# Recognizing a Helix-and-Loop Surface on a CheY-like Receiver Domain

A surface that mixes acidic, aliphatic and aromatic side chains with glycine-rich loops poses a chemical problem: a partner must displace water from all of them and repay that cost with well-placed contacts. The site studied here was such a surface, on a response regulator receiver domain protein (CheY-like) from Alphaproteobacteria.

Target sequence: MKVLLVEDDEYKQTKVEAALRSVASELDLVVAKTVRDAVGCMQGDGYDHIVLDIALPSHGQVPGGGAGLPMPAGGIEVLLEISYQSRHDPVTILTQYPEIEYDGKLVDLTRARRFLQKNIQATIIDVIHFEMDNELWKHQLKKAISGRG

The partner was a 63-residue minibinder that presented two helices to the site.

Starting design: MELSREEKIKKLKILLQMMKRFLEYFLESVEESEKNGEEIDPADIPFFRARARYLFEKLEEVQ

Modelled complex:
């Protein structure tokens, strides 16, 4: 199973990788930490699944900078690239924020899948809230990956 | 196979949306630097240049 993980947080990367390996007998995991890296990773053949964080920097942070906020909609650029390329890769969004910002609108995660599917032509399987204090996101991710992409 | 006229228009609209969002992000970065009395972060310029080049190349390919 070939998966693109678009995530800049190494803690989340480690947790997501472990969850994917628990349901995949063989995992070819490609990690992109920025919008630029993700676009580069999408220049070839398709992925069996894309796991995407919306709060994603467009490029690498400068060493010595303070703890800046993630760019609020960097993952939207990745979805737009998927749409531009007319790709059919199944996408599951995994974000630690309770809302997604799109064109100045804040959209609650319970409505985010339908909202994004209406506004961006990409195959969005689920929008999952990553919470460090429970295991629910792991079950939701495993279901999204196993539910056929 | 050639894209239909409708598909070309759709790709152009997506590309223009990406260009608009890129310009808004860059403008916000410049305005924040001005507000704080700081220069633009030097690491940002190469990225903005590369992103602009990518988007213009894609714009030319939609024909």
């Amino acid at each position: 199973m070939k998966v693109l993980l678009v995530e800049d947080d190494e803690y989340k990367q480690t947790k997501v990788e472990a969850a994917l390996r628990s349901v995949a007998s063989e995992l070819d995991l490609v990690v992109a930490k920025t919008v630029r890296d993700a676009v580069g990773c999408m220049q070839g053949d398709g992925y069996d699944h894309i796991v995407l964080d919306i709060a994603l920097p467009s490029h690498g942070q400068v060493p010595g900078g303070g703890a800046g906020l993630p760019m609020p909609a960097g993952g939207i650029e990745v979805l737009l690239e998927i749409s531009y390329q007319s790709r059919h890769d199944p996408v599951t969004i995994l974000t630690q924020y309770p809302e997604i910002e799109y064109d100045g609108k804040l959209v609650d995660l319970t409505r985010a899948r339908r909202f994004l599917q209406k506004n961006i032509q990409a195959t969005i399987i689920d929008v999952i809230h990553f919470e460090m204090d429970n295991e629910l996101w792991k079950h939701q991710l495993k279901k999204a990956i196993s539910g056929r992409g | 196979m050639e894209l239909s006229r409708e598909e070309k228009i759709k790709k152009l609209k997506i590309l223009l949306q990406m260009m608009k969002r890129f310009l808004e992000y860059f403008l916000e970065s410049v305005e924040e630097s001005e507000k704080n009395g700081e220069e633009i972060d030097p690491a940002d310029i190469p990225f903005f240049r590369a992103r602009a080049r990518y988007l213009f190349e894609k714009l030319e390919e939609v024909q």

All structures and binding effects below were computed rather than measured, and they may be mistaken. Each round applied one or more swaps to the running best, initially the starting design.

## 1. Arg21→Ala

With Arg21→Ala in place, the binder was predicted to underperform the running best. Arg21, on the first helix, had formed salt bridges with the target's Glu77 and Asp103, hydrogen-bonded to its Ala73 backbone and lain against its Ile76. A methyl group offers neither that charge nor that reach, which probably explains why the variant found no reliable binding orientation.

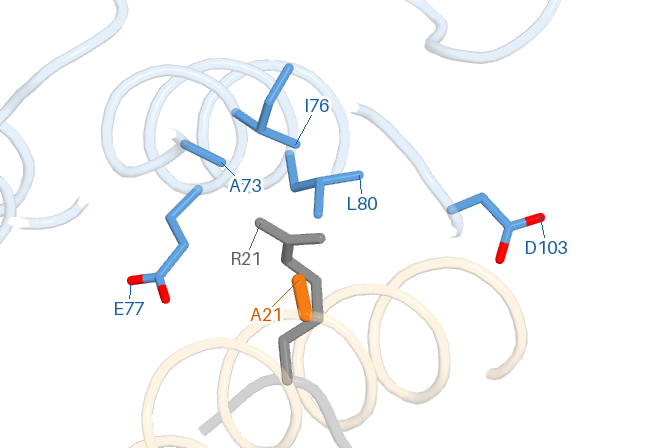
Arg21→Ala near target Ala73, Ile76, Glu77, Leu80 and Asp103, with the old side chain gray, the new one orange and target residues blue. In every panel, a dashed line is a polar contact in that particular model; the text counts only contacts that most of the models share.

## 2. Ile14→Glu

By the model's reckoning, the Ile14→Glu variant was a far weaker binder than the running best. Ile14, also on the first helix, had nestled against the target's Leu80, Ser83 and Tyr84. The variant could not be placed with confidence, presumably because a carboxylate is costly to bury on so nonpolar a patch.

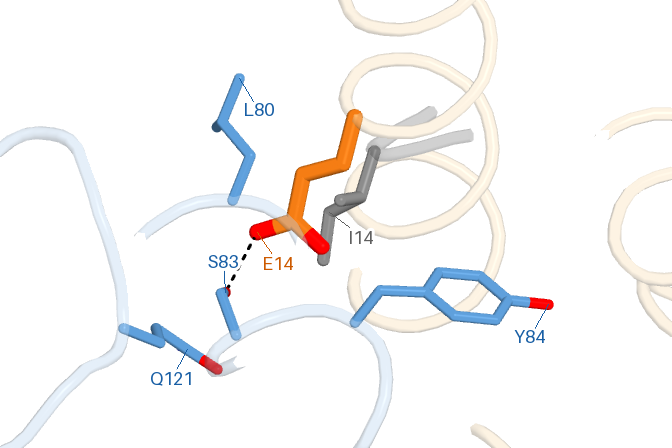
Ile14→Glu near target Leu80, Ser83, Tyr84 and Gln121.

## 3. Lys10→Gln

Upon Lys10→Gln, the complex was predicted to form about as readily. Glutamine still touched the target's Gln121 but lacked lysine's hydrogen bond to it, while binder Tyr25 gained contact with target Glu77. The lost bond was apparently worth little, or was offset. The running best stood.

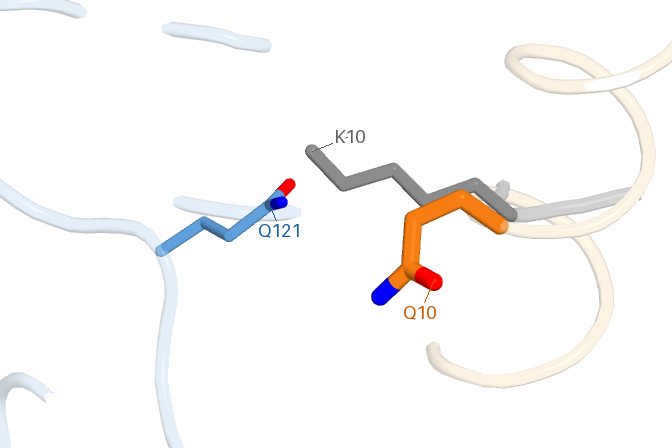
Lys10→Gln beside target Gln121.

## 4. Lys58→Arg

With Lys58→Arg in place, the binder roughly matched the running best in predicted binding. At this second-helix position, both long cationic residues rested on the target's Tyr84 and hydrogen-bonded to it through their own backbone. Binder Phe22 and Tyr25 newly touched target Leu69 and Glu77, respectively, without evident benefit, and the swap was not kept.

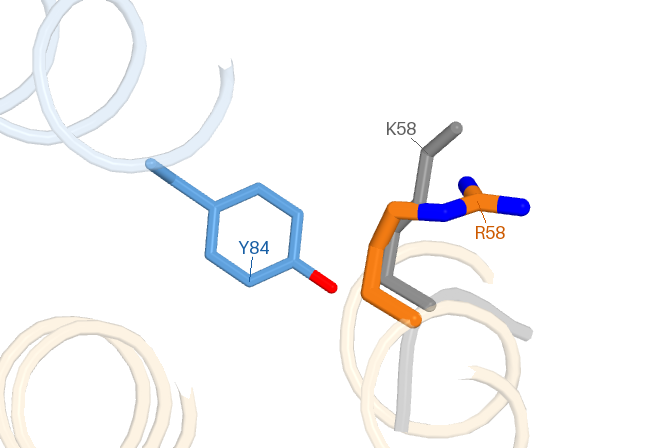
Lys58→Arg beside target Tyr84.

## 5. Ser29→Ala and Lys58→Gln

The model rated the variant carrying Ser29→Ala and Lys58→Gln a stronger binder than the running best. Position 29 had no lasting target contact in either form. Gln58 stayed against the target's Tyr84 and hydrogen-bonded to it through the side chain instead of the backbone. The binder shifted, and its Asp44 settled against target His59.

The amide may have suited Tyr84, or alanine may have steadied the first helix; this round could not separate the two. Both swaps were carried forward.

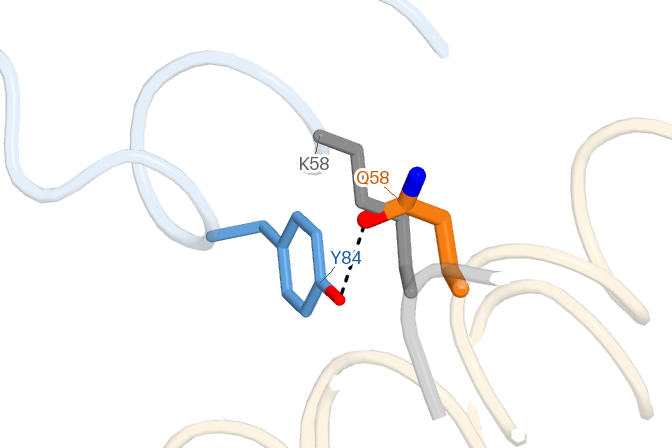
Lys58→Gln beside target Tyr84.

## 6. Lys11→Met and Tyr25→Ala

Upon Lys11→Met and Tyr25→Ala, the modelled complex formed far less readily. Lys11 had lain along the target's Tyr84 and hydrogen-bonded to its backbone. Tyr25, farther along the first helix, had covered target His59, Met71 and Pro72 and hydrogen-bonded to His59. Methionine lacks the amine and alanine the ring, so either loss might explain why no dependable arrangement emerged.

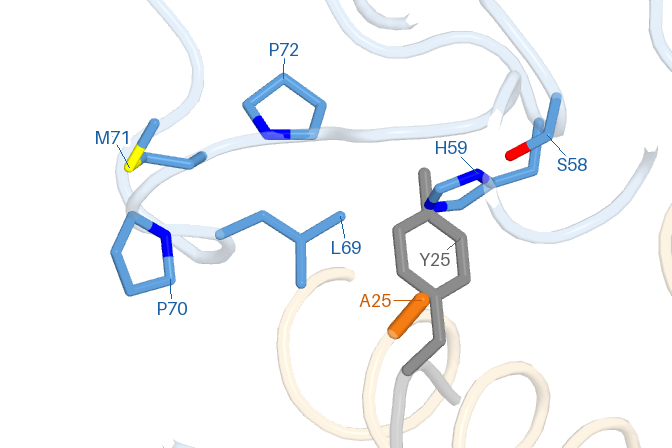
Tyr25→Ala near target Ser58, His59, Leu69, Pro70, Met71 and Pro72.

## 7. Ile14→Pro and Tyr25→Phe

With Ile14→Pro and Tyr25→Phe in place, the binder fell short of the running best in the prediction. Proline, which tends to distort helices, kept the target's Ser83 and Tyr84 but lost Leu80. Phenylalanine, lacking a hydroxyl, gave up the bond to target His59 and leaned on Leu69 and Met71.

The binder shifted, bringing its Asp44, Phe47 and Phe48 onto target Leu69 while its Tyr54 left target Val39 and its Val62 left target Tyr84. The new contacts apparently did not repay the losses.

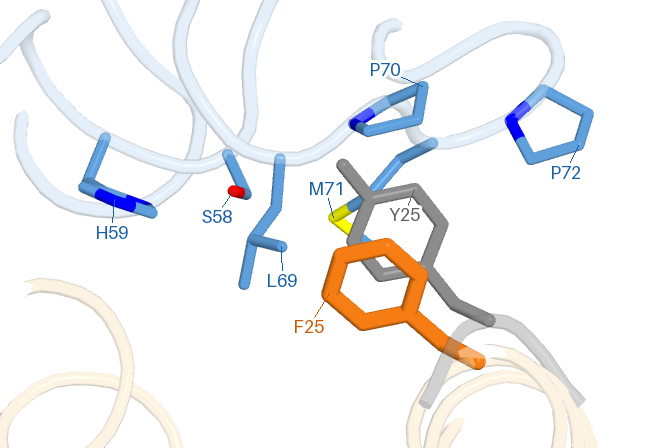
Tyr25→Phe near target Ser58, His59, Leu69, Pro70, Met71 and Pro72.

## 8. Tyr25→Leu and Phe47→Val

By the model's reckoning, the variant with Tyr25→Leu and Phe47→Val was a weaker binder than the running best. Of tyrosine's partners, leucine retained only the target's Met71. On the second helix, valine reached target His59 but no longer Ser58. The binder moved, and its Gln17 lost a hydrogen bond to target Tyr102. Two smaller side chains probably covered the loops less well, though neither was tested alone.

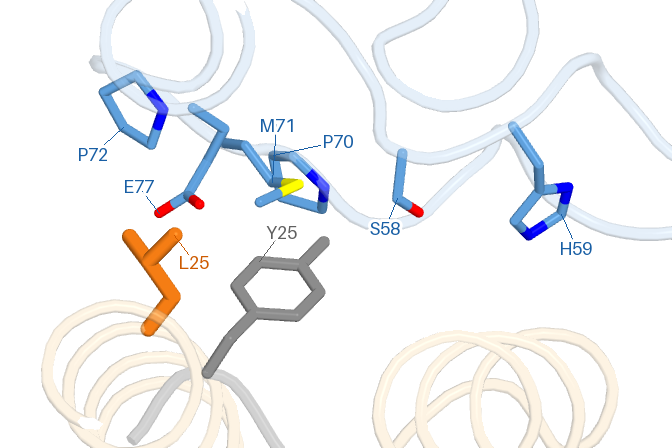
Tyr25→Leu near target Ser58, His59, Pro70, Met71, Pro72 and Glu77.

## 9. Lys10→Arg and Phe47→Tyr

Upon Lys10→Arg and Phe47→Tyr, the complex was computed to form more readily. Arg10 traded lysine's hydrogen bond with the target's Gln121 for bonds to its Ser86 and its Ser83 backbone, as a guanidinium's several donors allow. Tyr47 made no persistent contact, whereas phenylalanine had touched target Ser58 and His59.

In the shifted complex, binder Glu7 also bonded to target Ser86, although binder Tyr54 left target Val39. The new polar network was a plausible but unproven source of the gain. Both swaps joined the running best.

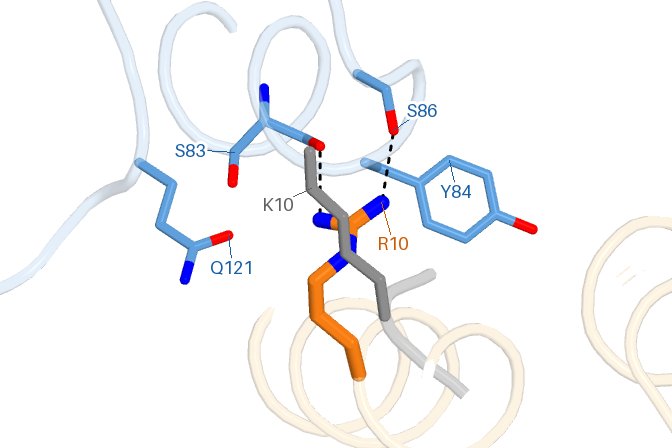
Lys10→Arg near target Ser83, Tyr84, Ser86 and Gln121.

## 10. Arg21→Thr and Pro46→Trp

With Arg21→Thr and Pro46→Trp in place, the binder was expected to underperform the running best by a wide margin. Threonine still touched the target's Glu77 but forfeited the salt bridge, the bond to Ala73 and the contact with Ile76. Tryptophan reached target Arg36, where proline had had no regular partner, and binder Glu7 lost its bond to target Ser86. Given round 1, removing the arginine was the likelier cause.

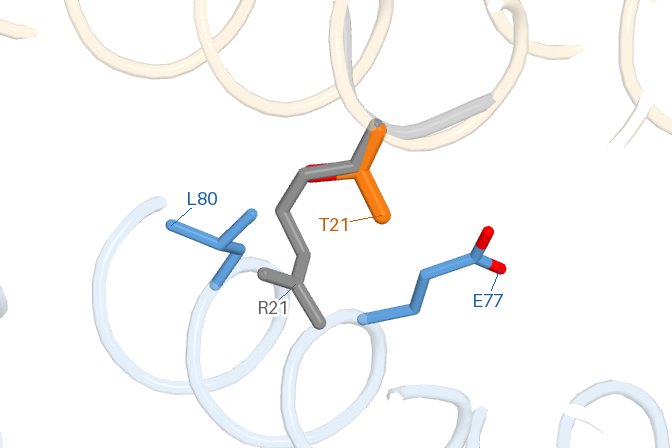
Arg21→Thr near target Glu77 and Leu80, with the old binder superimposed on the new pose.

## 11. Glu34→Asn

The model judged the Glu34→Asn variant a stronger binder than the running best. Neither residue, late in the first helix, engaged the target consistently, but Asp41 in the binder's connecting loop gained a hydrogen bond to the backbone of target Gly66. Any effect was presumably indirect, perhaps through the loop's shape. The swap was retained.

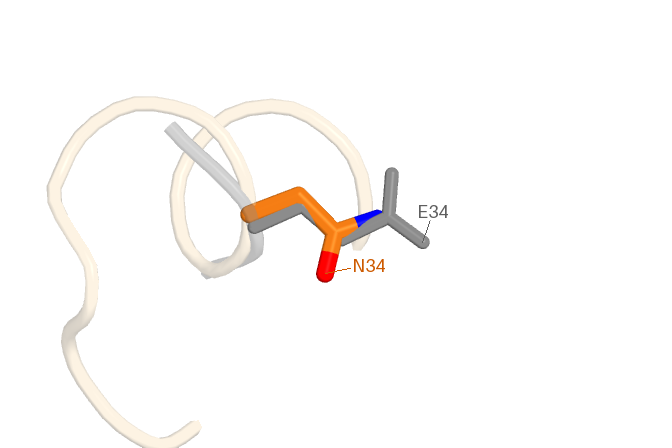
Glu34→Asn, with the old binder superimposed on the new pose and no target residue near enough to draw.

## 12. Leu15→Tyr

Upon Leu15→Tyr, the predicted complex formed much less readily. Leucine had fitted against the target's Tyr84, whereas tyrosine only grazed it. Binder Gln58 exchanged its side-chain bond to Tyr84 for a backbone bond, and binder Tyr47 lost a contact it had by then made with target Arg36. Binder Tyr54 regained target Val39, but the larger, rigid ring at position 15 seemed a poor fit beside Tyr84.

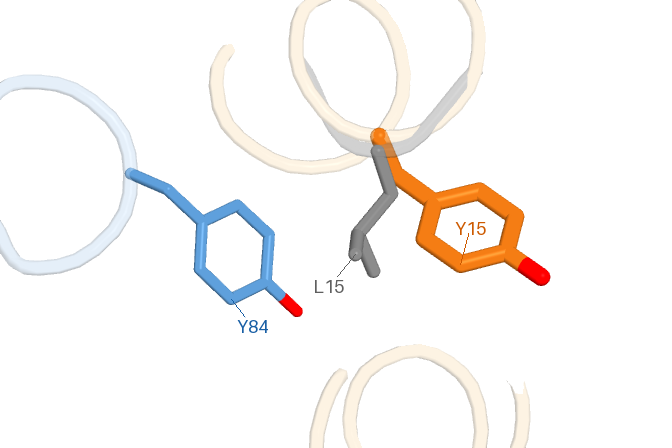
Leu15→Tyr beside target Tyr84.

## 13. Glu7→Ser and Arg21→Glu

With Glu7→Ser and Arg21→Glu in place, the binder fell far below the running best in predicted binding. Glu7 had hydrogen-bonded to the target's Ser86, and Arg21 had paired with its Glu77. No trustworthy pose remained. Reversing the charge beside target Glu77 and Asp103 probably turned attraction into repulsion, although shortening residue 7 may have contributed.

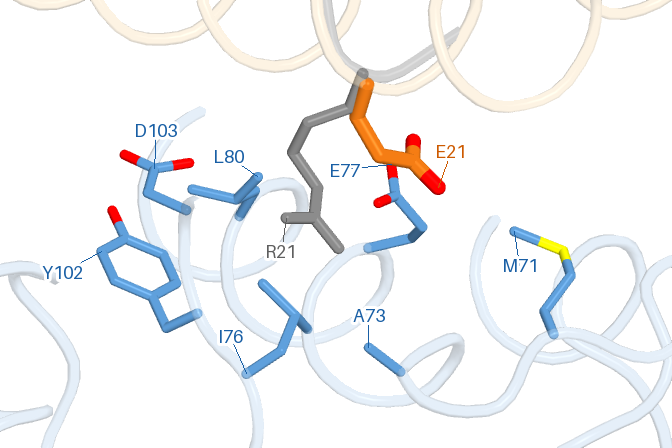
Arg21→Glu near target residues including Ala73, Ile76, Glu77 and Asp103, with the variant superimposed on the earlier design's pose.

## 14. Arg51→Tyr

By the model's reckoning, the Arg51→Tyr variant was a much weaker binder than the running best. Arg51 had supplied another salt bridge to the target's Glu77, from the second helix; neutral tyrosine found no stable partner. Binder Arg10 gained a bond to target Ser83, while binder Ala43 lost its backbone bond to target His59. Glu77 appeared to favor a cation from each helix.

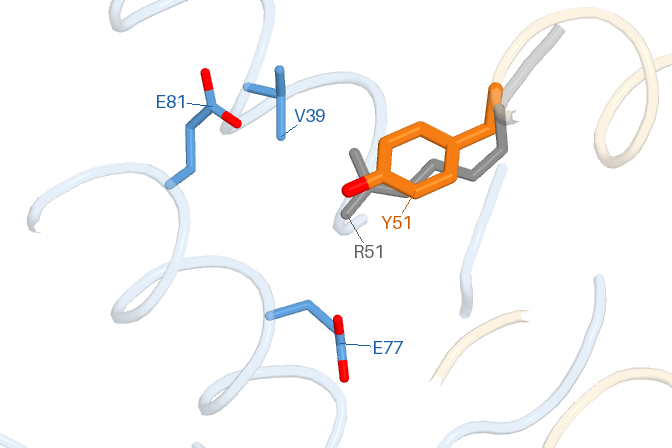
Arg51→Tyr near target Val39, Glu77 and Glu81.

## 15. Gln58→Val

Upon Gln58→Val, the computed complex formed far less readily. Valine still touched the target's Tyr84 but bonded to it only through the backbone. Binder Leu15 lost contact with Tyr84, and binder Arg21 and Asp41 lost their bonds to target Ala73 and Gly66, respectively.

Lysine and arginine had been tolerated with only a backbone bond, so the missing amide was unlikely to be the whole story. Valine's short, β-branched shape, unfavorable in helices, may have unsettled the fit.

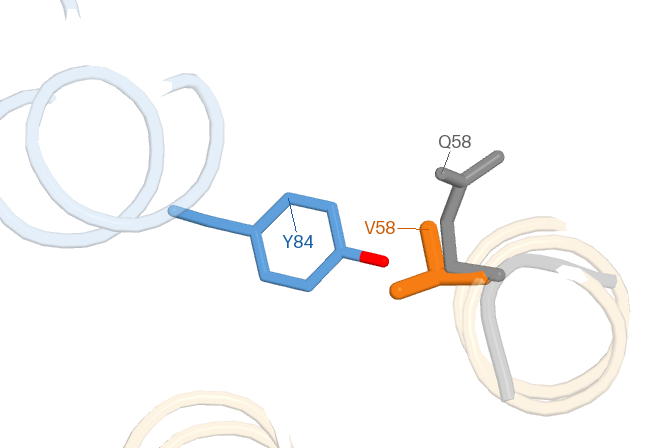
Gln58→Val beside target Tyr84.

## 16. Ala43→Gly

With Ala43→Gly in place, the binder was predicted to outperform the running best. Glycine, near the start of the second helix, kept the backbone hydrogen bond to the target's His59 and gave up alanine's contact with target Val62. The contacts did not explain the gain, though added backbone freedom may have helped. The swap was kept.

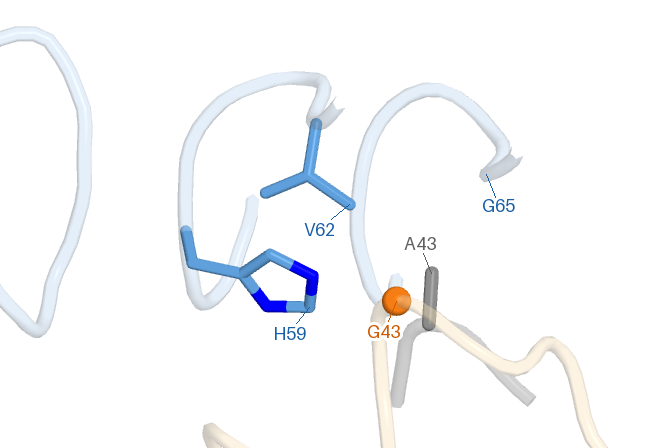
Ala43→Gly near target His59, Val62 and Gly65.

## What the predictions favored

The best design overall carried Lys10→Arg, Ser29→Ala, Glu34→Asn, Ala43→Gly, Phe47→Tyr and Lys58→Gln. Its interface was modelled with confidence, and its predicted binding far exceeded that of the starting design.

Final design: MELSREEKIRKLKILLQMMKRFLEYFLEAVEESNKNGEEIDPGDIPYFRARARYLFEQLEEVQ

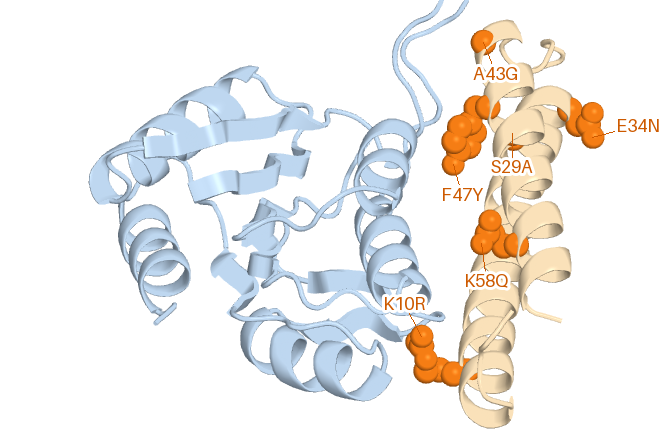
The final complex, with the target pale blue, the binder pale orange and side chains that differ from the start as orange spheres.

The predictions favored a nonpolar core over the target's Leu80 and Tyr84, built from binder Ile14, Leu15, Met18 and Val62 and flanked by Lys11 and a long, polar residue such as Gln58. They also favored two cations, binder Arg21 and Arg51, converging on target Glu77.

Around this core, the preferred design offered hydrogen-bonding groups: Glu7 and Arg10 to target Ser86, Gln17 to target Tyr102, and Tyr54 to target Glu81 and Gln85. Toward the target's loops it placed Tyr25 on Met71, Tyr47 on Ser58 and His59 (and helical Arg36), and a small Gly43 beside His59. The evidence for both of these loop-facing tyrosines came only from paired swaps.

The predictions argued against an acid at binder position 14, tyrosine at 15, valine at 58 and the loss of either arginine facing target Glu77. Paired swaps also cast doubt on proline at 14 and on smaller side chains at 25 and 47.